Antibody substitutions against a Streptomyces winged helix-turn-helix protein

The target is a winged helix-turn-helix domain-containing protein from Streptomyces, possibly a single domain of it. The site spans helices and loops, mixing leucines with charged residues and accessible backbone.

Target sequence: MRSDGLMRLLGRTRASVLTQVARHRTQTTSDVANATGITLPSASYQLGVLRDGGLVASRRAGQYVQHSLTALGHRLLDADTGDAIGFRRDTEALV

Starting antibody Fv: VH: QVQLVESGPGRVKPSQTLSLTCTVSGDSISRVLAVWNWIRQPAGKELEWIGRIFFNGVTKYNPSLKSRVTISVDRSKNEFSLTLNSVTAADTAVYFCGRAFLDGALDYWGQGTLVTVSS VL: AIQMTQSPSTLSASVGDRVTITCRASQDILDMLAWYQQKPGKAPKLLIYDADSLASGVPTRFSGSGSGTEFTLTISSLQPDDFASYYCQQPFPPWTFGRGTKVEIK

Backbone model:
Amino acid sequence: MRSDGLMRLLGRTRASVLTQVARHRTQTTSDVANATGITLPSASYQLGVLRDGGLVASRRAGQYVQHSLTALGHRLLDADTGDAIGFRRDTEALV
Amino acid sequence: QVQLVESGPGRVKPSQTLSLTCTVSGDSISRVLAVWNWIRQPAGKELEWIGRIFFNGVTKYNPSLKSRVTISVDRSKNEFSLTLNSVTAADTAVYFCGRAFLDGALDYWGQGTLVTVSS
Amino acid sequence: AIQMTQSPSTLSASVGDRVTITCRASQDILDMLAWYQQKPGKAPKLLIYDADSLASGVPTRFSGSGSGTEFTLTISSLQPDDFASYYCQQPFPPWTFGRGTKVEIK
């Protein structure tokens, strides 16, 4: 399912975080930290970078912040199935 | 093949504004997830990250420089630029531009351009 | 900001030697560490990303290890092309680099 291309593009930890956000319609920062096995501050940082990059959207729901994929986040994950798109070509140049 | 080339004046007087441009070839400045960085290195000293601009226009600057720095893009020219205000001798350095994906490693660097701040 | 402590600052070695350079982060950076090589008058070149992943085109005599706060770059058998300065880098903004290790001919 998920290829080495996503990990080479985003790094192992960020790919794991992005994939975890995709598993449910919304997740809190704590949900992501627990599921990926990283600290809460690390999860918050990773989600912030994914948000800055337009892959994750966040909104306040009461006393919690909830995270979900954007359309771009969904397209990135769909393209990771082996399609020869620009994302993968760029990561190959990186590595 | 991706290439980045820095250009700008080699000398800037104290209190003036340093302006540099990085021209990108072999890749698009708008490449999804690309992050375009400025880094500098004073002679014999540490590399210092100045800041970055994401493909979508989001910027982030080193807090030590934030009040003086602007990074911008010109998509029609496939370039991104650095503006550093109110320079002093401490801003003398080789300036590099570089590409990363998000906060990943810098996989392509420009050759660097020396900027000297002197009267 | 996360501080990177790199050691040694200078290392004298001969061709064929095993060289080890260390980098310590002031707080946990997971495996998010890169290593760069820089020759005089040139831009840095990426060697290792994610602590232990070799960049494309980099010789296999280069390897990286570590996680958390302690990281190591190893050159298993030093070659003439490897006399250069080496920097570690962490990507949590503000991005910070180690002060560098200069590898010189003994």

All structures and binding effects here come from computation, not measurement. Numbering runs sequentially along each chain. Antibody residues are marked heavy or light, and unmarked residues are the target's.

Is the heavy F55→W variant a better binder than the starting design?

Result: No, they are predicted to be on par. In CDR-H2, phenylalanine rests against G53 and L72. The larger tryptophan keeps only G53, and the starting design remains the current lead.

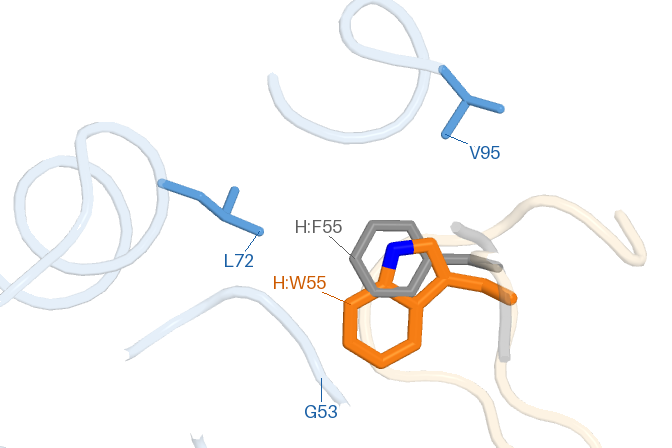
Heavy F55→W, old side chain gray and new orange, with target G53, L72 and V95 in blue. Each close-up shows one of several predicted models, with close polar atoms joined by dashes; the text counts only contacts that most of the models share.

How would heavy F55→L change engagement with the target?

Result: Predicted engagement is about unchanged. Leucine makes no lasting contact, suggesting the ring is dispensable. Elsewhere, heavy K60 loses its salt bridge to D52, while light D50 gains one to R12.

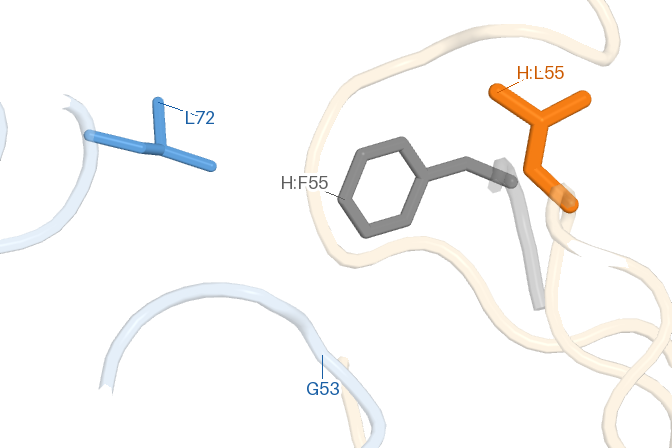
Heavy F55→L with target G53 and L72.

Does the antibody bind better with heavy F101→P?

Result: No, it is predicted to bind worse. This CDR-H3 residue leaves L9 for F87 and R89, and heavy K60 loses its salt bridge. Proline may both remove useful hydrophobic contact and reshape the loop.

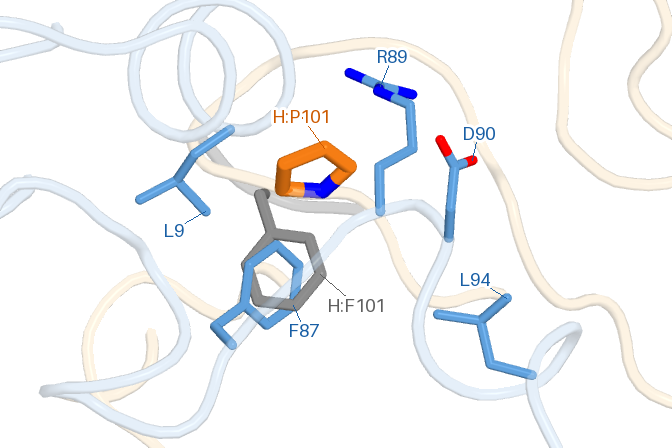
Heavy F101→P with target L9, F87 and R89.

Is the variant with light L30→E and light P93→G a better binder?

Result: Yes, it is predicted to be better, and becomes the current lead. In CDR-L1, glutamate keeps leucine's contact with T13 and also reaches I38. In CDR-L3, glycine largely gives up proline's contact with Y45. Heavy D107 also gains a salt bridge to R89. Neither substitution can be credited alone.

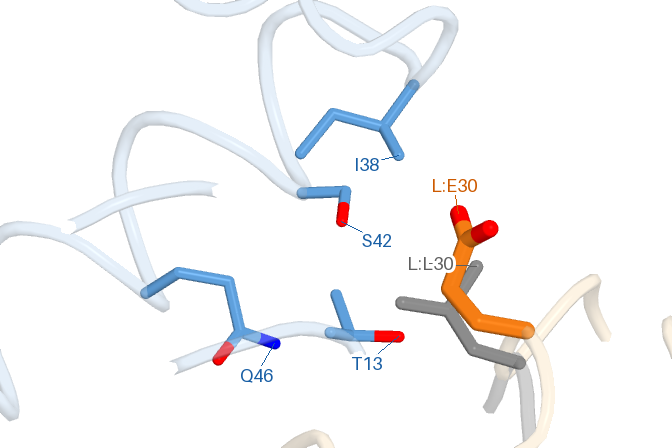
Light L30→E with target T13, I38, S42 and Q46.

How would heavy F54→N, heavy D103→T and light D50→H change engagement?

Result: Predicted engagement weakens greatly. In CDR-H2, asparagine trades ring packing against D52 and G53 for a hydrogen bond to D52's backbone. Heavy D103, in CDR-H3, lies against L9 and L10 in this lead and pairs with R89; neutral threonine loses that pairing. In CDR-L2, histidine touches R8 but drops the hydrogen bonds to R12. Any of these losses could matter.

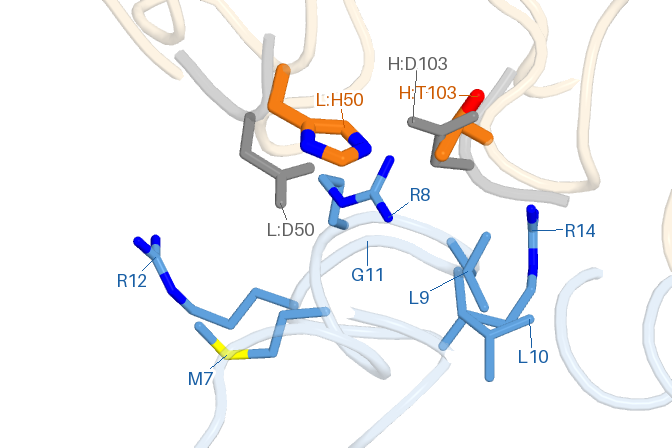
Heavy D103→T and light D50→H with target R8, L9, L10 and R12.

Does the antibody bind better with heavy N56→D and light S53→T?

Result: No, predicted binding is far worse. Heavy N56 originally hydrogen-bonds to D52's backbone, and light S53 to R12. The variant cannot be placed reliably, so repulsion between the new aspartate and D52 is only a possibility.

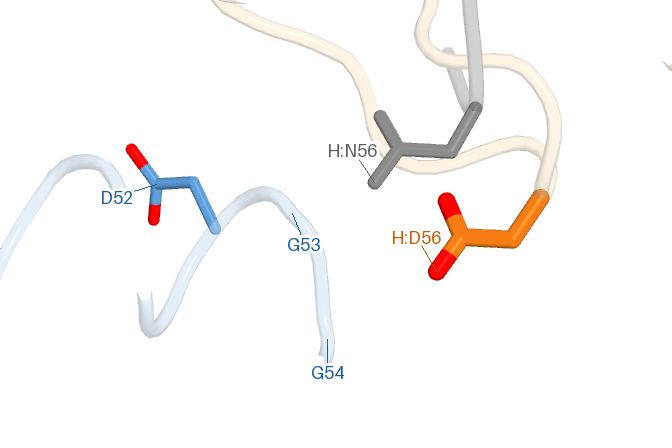
Heavy N56→D with target D52, G53 and G54.

Do heavy D103→F, light P91→F and light G93→Y make a better binder?

Result: No, a much poorer one is predicted. Heavy F103 lies against L9, L10 and G11 but cannot keep aspartate's salt bridge to R89. In CDR-L3, glancing contacts with Y45 become a backbone hydrogen bond from light F91 and packing from light Y93. Lost charge or added bulk may outweigh those gains.

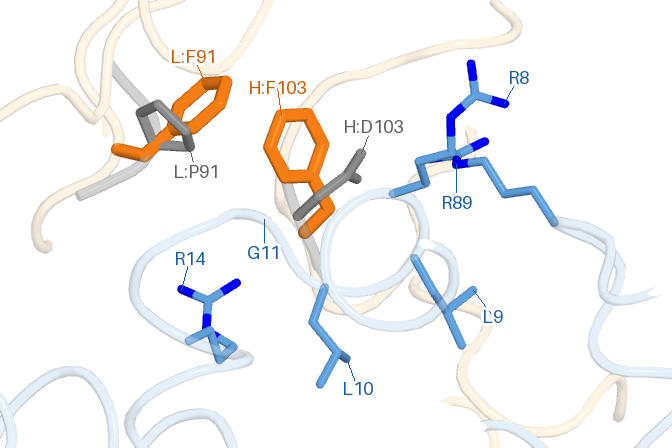
Heavy D103→F and light P91→F with target L9, L10, G11 and R89.

How would heavy R31→Y and heavy F55→Q change engagement?

Result: Modelled engagement falls sharply. In CDR-H1, tyrosine replaces a hydrogen bond to R88's backbone with packing against R88 and T91. Glutamine lets go of G53 and L72, but leucine did so harmlessly, so that loss alone is an unlikely explanation.

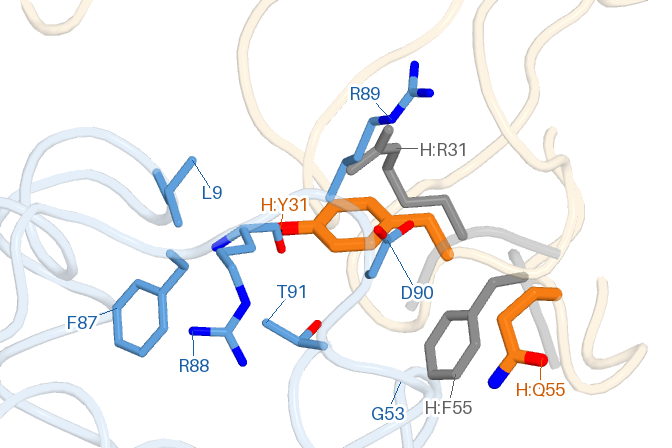
Heavy R31→Y and heavy F55→Q with target G53, R88 and T91.

Does the antibody bind better with heavy F55→Y, heavy G104→N and light P91→N?

Result: Yes, predicted binding improves, and all three join the current lead. Tyrosine leaves L72 but hydrogen-bonds to G53's backbone. In CDR-H3, heavy N104 bonds to the backbone of L9 and L10, where glycine had no stable contact. Light N91, like proline, only grazes R14 and Y45. Heavy D103 now pairs with R14. The new hydrogen bonds plausibly help, though their shares are unknown.

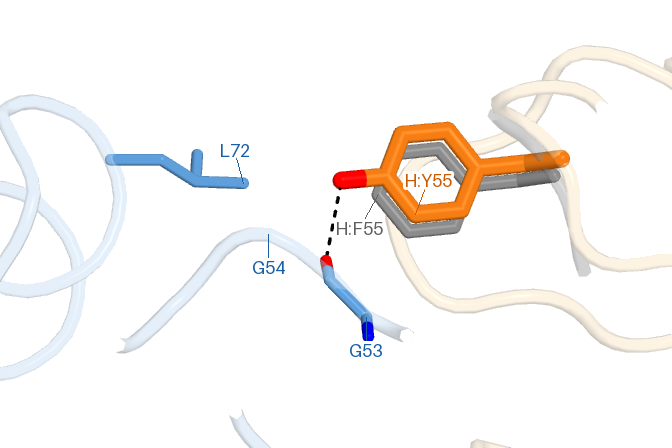
Heavy F55→Y with target G53, G54 and L72.

Is the light P94→V variant a better binder than the current lead?

Result: No, they are computed to be level. Valine loosens this CDR-L3 position's contact with Y45, while heavy V32 picks up F87.

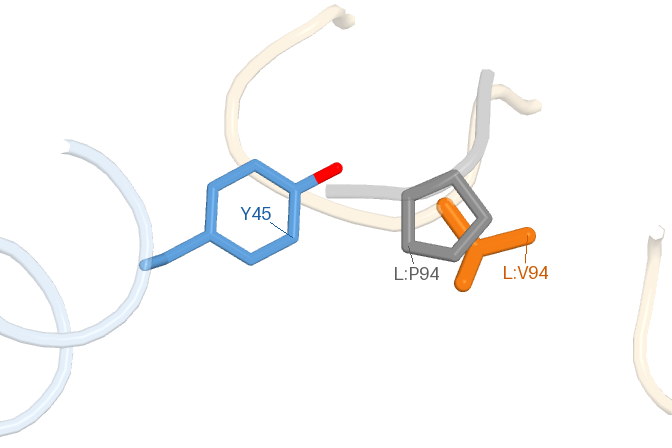
Light P94→V with target Y45.

How would heavy R31→H, heavy L33→D and heavy D103→T change engagement?

Result: Engagement is predicted to be far weaker. In the lead, heavy R31 bonds to G86's backbone, heavy L33 nestles among L9, L55 and L76, and heavy D103 engages R14 and Y45. No dependable arrangement emerges for the variant, but burying a charge among leucines would probably be costly.

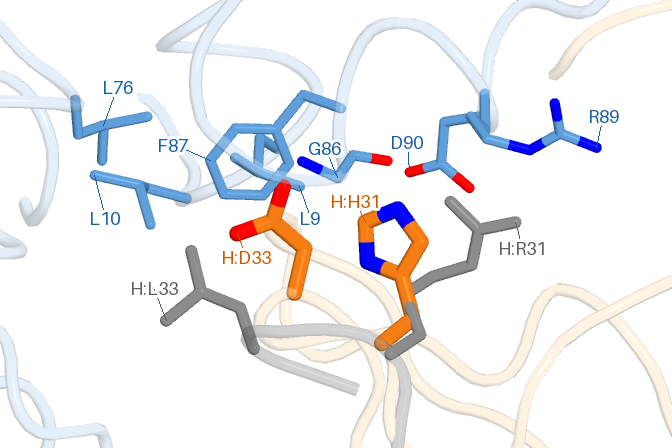
Heavy L33→D and heavy R31→H, overlaid on the earlier design's pose, with target L9, L76 and G86.

Does the antibody bind better with light F92→N?

Result: Yes, better binding is predicted, and this variant becomes the current lead. The CDR-L3 phenylalanine simply leans on S42. Asparagine keeps that contact and hydrogen-bonds to S42 and Q46, suggesting that a small amide suits this polar helix surface better than a ring.

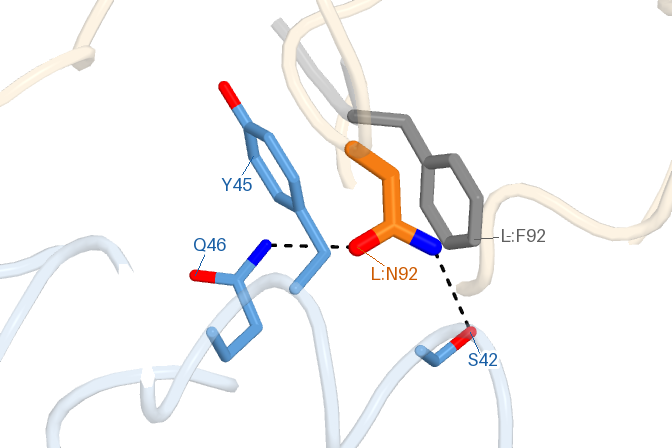
Light F92→N with target S42, Y45 and Q46.

Is the heavy F54→Y variant a better binder?

Result: No, the prediction puts it on par with the current lead. Both rings cover D52 and G53, and the added hydroxyl finds no target partner.

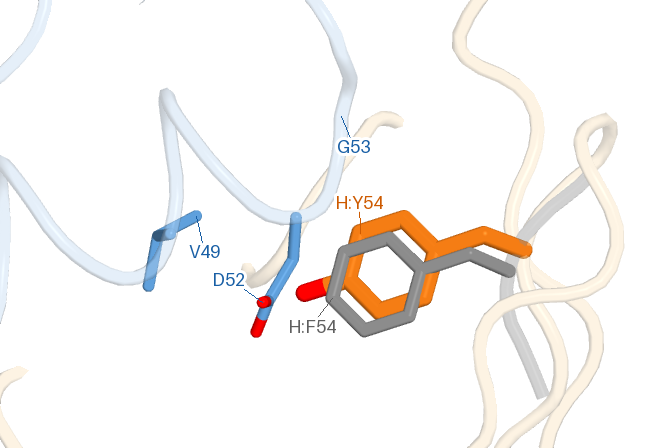
Heavy F54→Y with target V49, D52 and G53.

How would light Y49→S change engagement?

Result: Computed engagement stays about the same. This framework tyrosine only brushes R8, so serine probably forfeits little by falling out of reach.

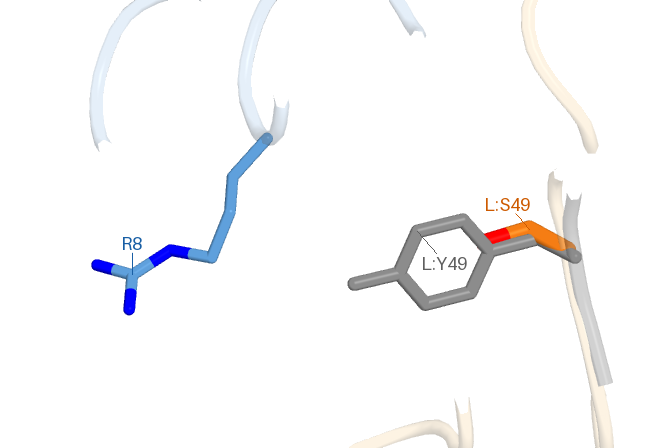
Light Y49→S with target R8.

Does the antibody bind better with heavy N56→R?

Result: No, predicted binding is about the same. Arginine preserves the CDR-H2 hydrogen bond to D52's backbone and adds contact with G53 and G54, while heavy D103 loses packing against Y45.

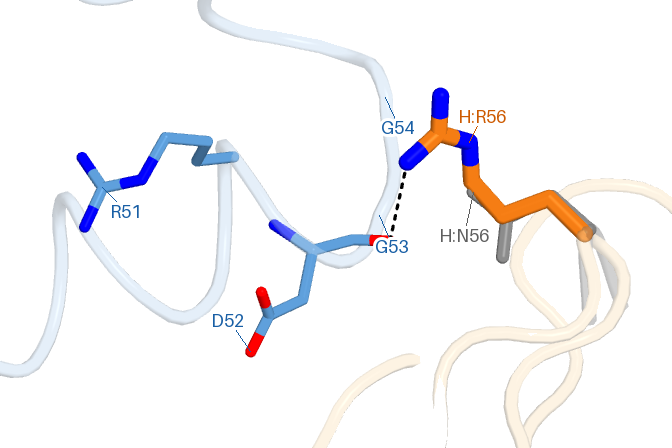
Heavy N56→R with target D52, G53 and G54.

Do heavy D103→L, light D31→S and light G93→P make a better binder?

Result: No, the variant is expected to be far poorer. The antibody shifts, with leucine against L9 and L10 instead of Y45 and V49. Serine loses the salt bridge to R12 and hydrogen bond to T13, and proline exchanges a backbone hydrogen bond to Y45 for packing. Heavy N104 also loses its bonds to L9 and R14. The disrupted polar network probably contributes.

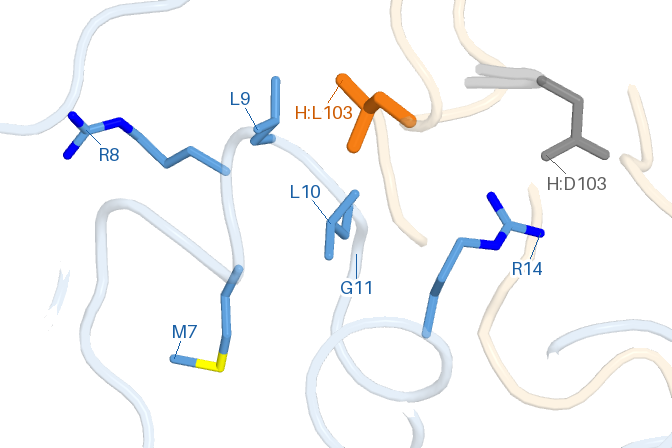
Heavy D103→L, with the old binder overlaid on the new pose, and target L9, L10 and R14.

How would light D28→L change engagement?

Result: Predicted engagement is essentially unchanged. Either CDR-L1 side chain rests against T39, so charge seems unimportant here.

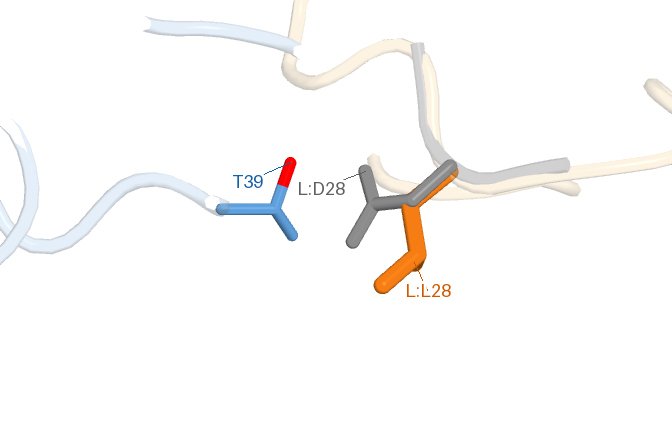
Light D28→L with target T39.

Does the antibody bind better with heavy F54→Y, heavy Y55→F and heavy D103→Y?

Result: No, modelled binding is worse. Heavy Y54, neutral on its own, keeps the same contacts. Heavy F55 regains L72 but loses the hydrogen bond to G53. Heavy Y103 leaves Y45 and V49 for R8, L9 and L10, and heavy N104 loses its bonds to L9 and R14. Suspicion falls on the latter two substitutions.

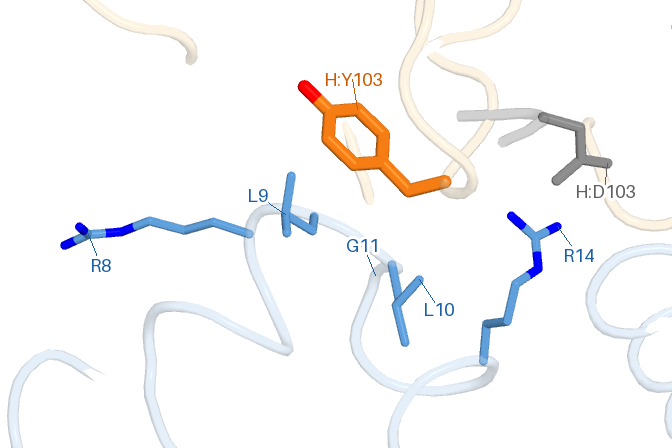
Heavy D103→Y, with the old binder overlaid on the new pose, and target R8, L9, L10 and R14.

The best design carries heavy F55→Y and G104→N with light L30→E, P91→N, F92→N and P93→G. It is predicted to bind far better than the start, with a confidently modelled interface.

Final sequence: VH: QVQLVESGPGRVKPSQTLSLTCTVSGDSISRVLAVWNWIRQPAGKELEWIGRIFYNGVTKYNPSLKSRVTISVDRSKNEFSLTLNSVTAADTAVYFCGRAFLDNALDYWGQGTLVTVSS VL: AIQMTQSPSTLSASVGDRVTITCRASQDIEDMLAWYQQKPGKAPKLLIYDADSLASGVPTRFSGSGSGTEFTLTISSLQPDDFASYYCQQNNGPWTFGRGTKVEIK

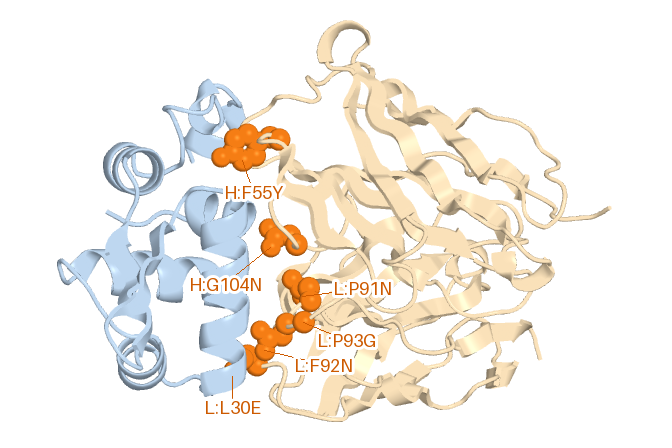
The final complex, target pale blue and antibody pale orange, with side chains that differ from the start as orange spheres.

Against this target, the predictions favor hydrophobic packing bordered by polar partners. Nonpolar heavy V32, L33, F101 and L102 cover the target's leucines and V49. Around D52 and G53, they favor a ring at heavy 54 and a hydrogen-bond donor at heavy 56, while heavy 55 is more tolerant. Heavy D103 and N104 supply hydrogen bonds to Y45, R14 and the L9 backbone. Acidic light D31, D50 and D52 surround R12, and polar light E30 and N92 meet the surface around S42. Only the asparagine at light 92 shows a benefit in isolation.

The predictions disfavor proline at heavy 101. They also argue against replacing heavy D103, placing aspartate at heavy 33 or 56, or removing R12's acidic partners, although those warnings all rest on combined substitutions.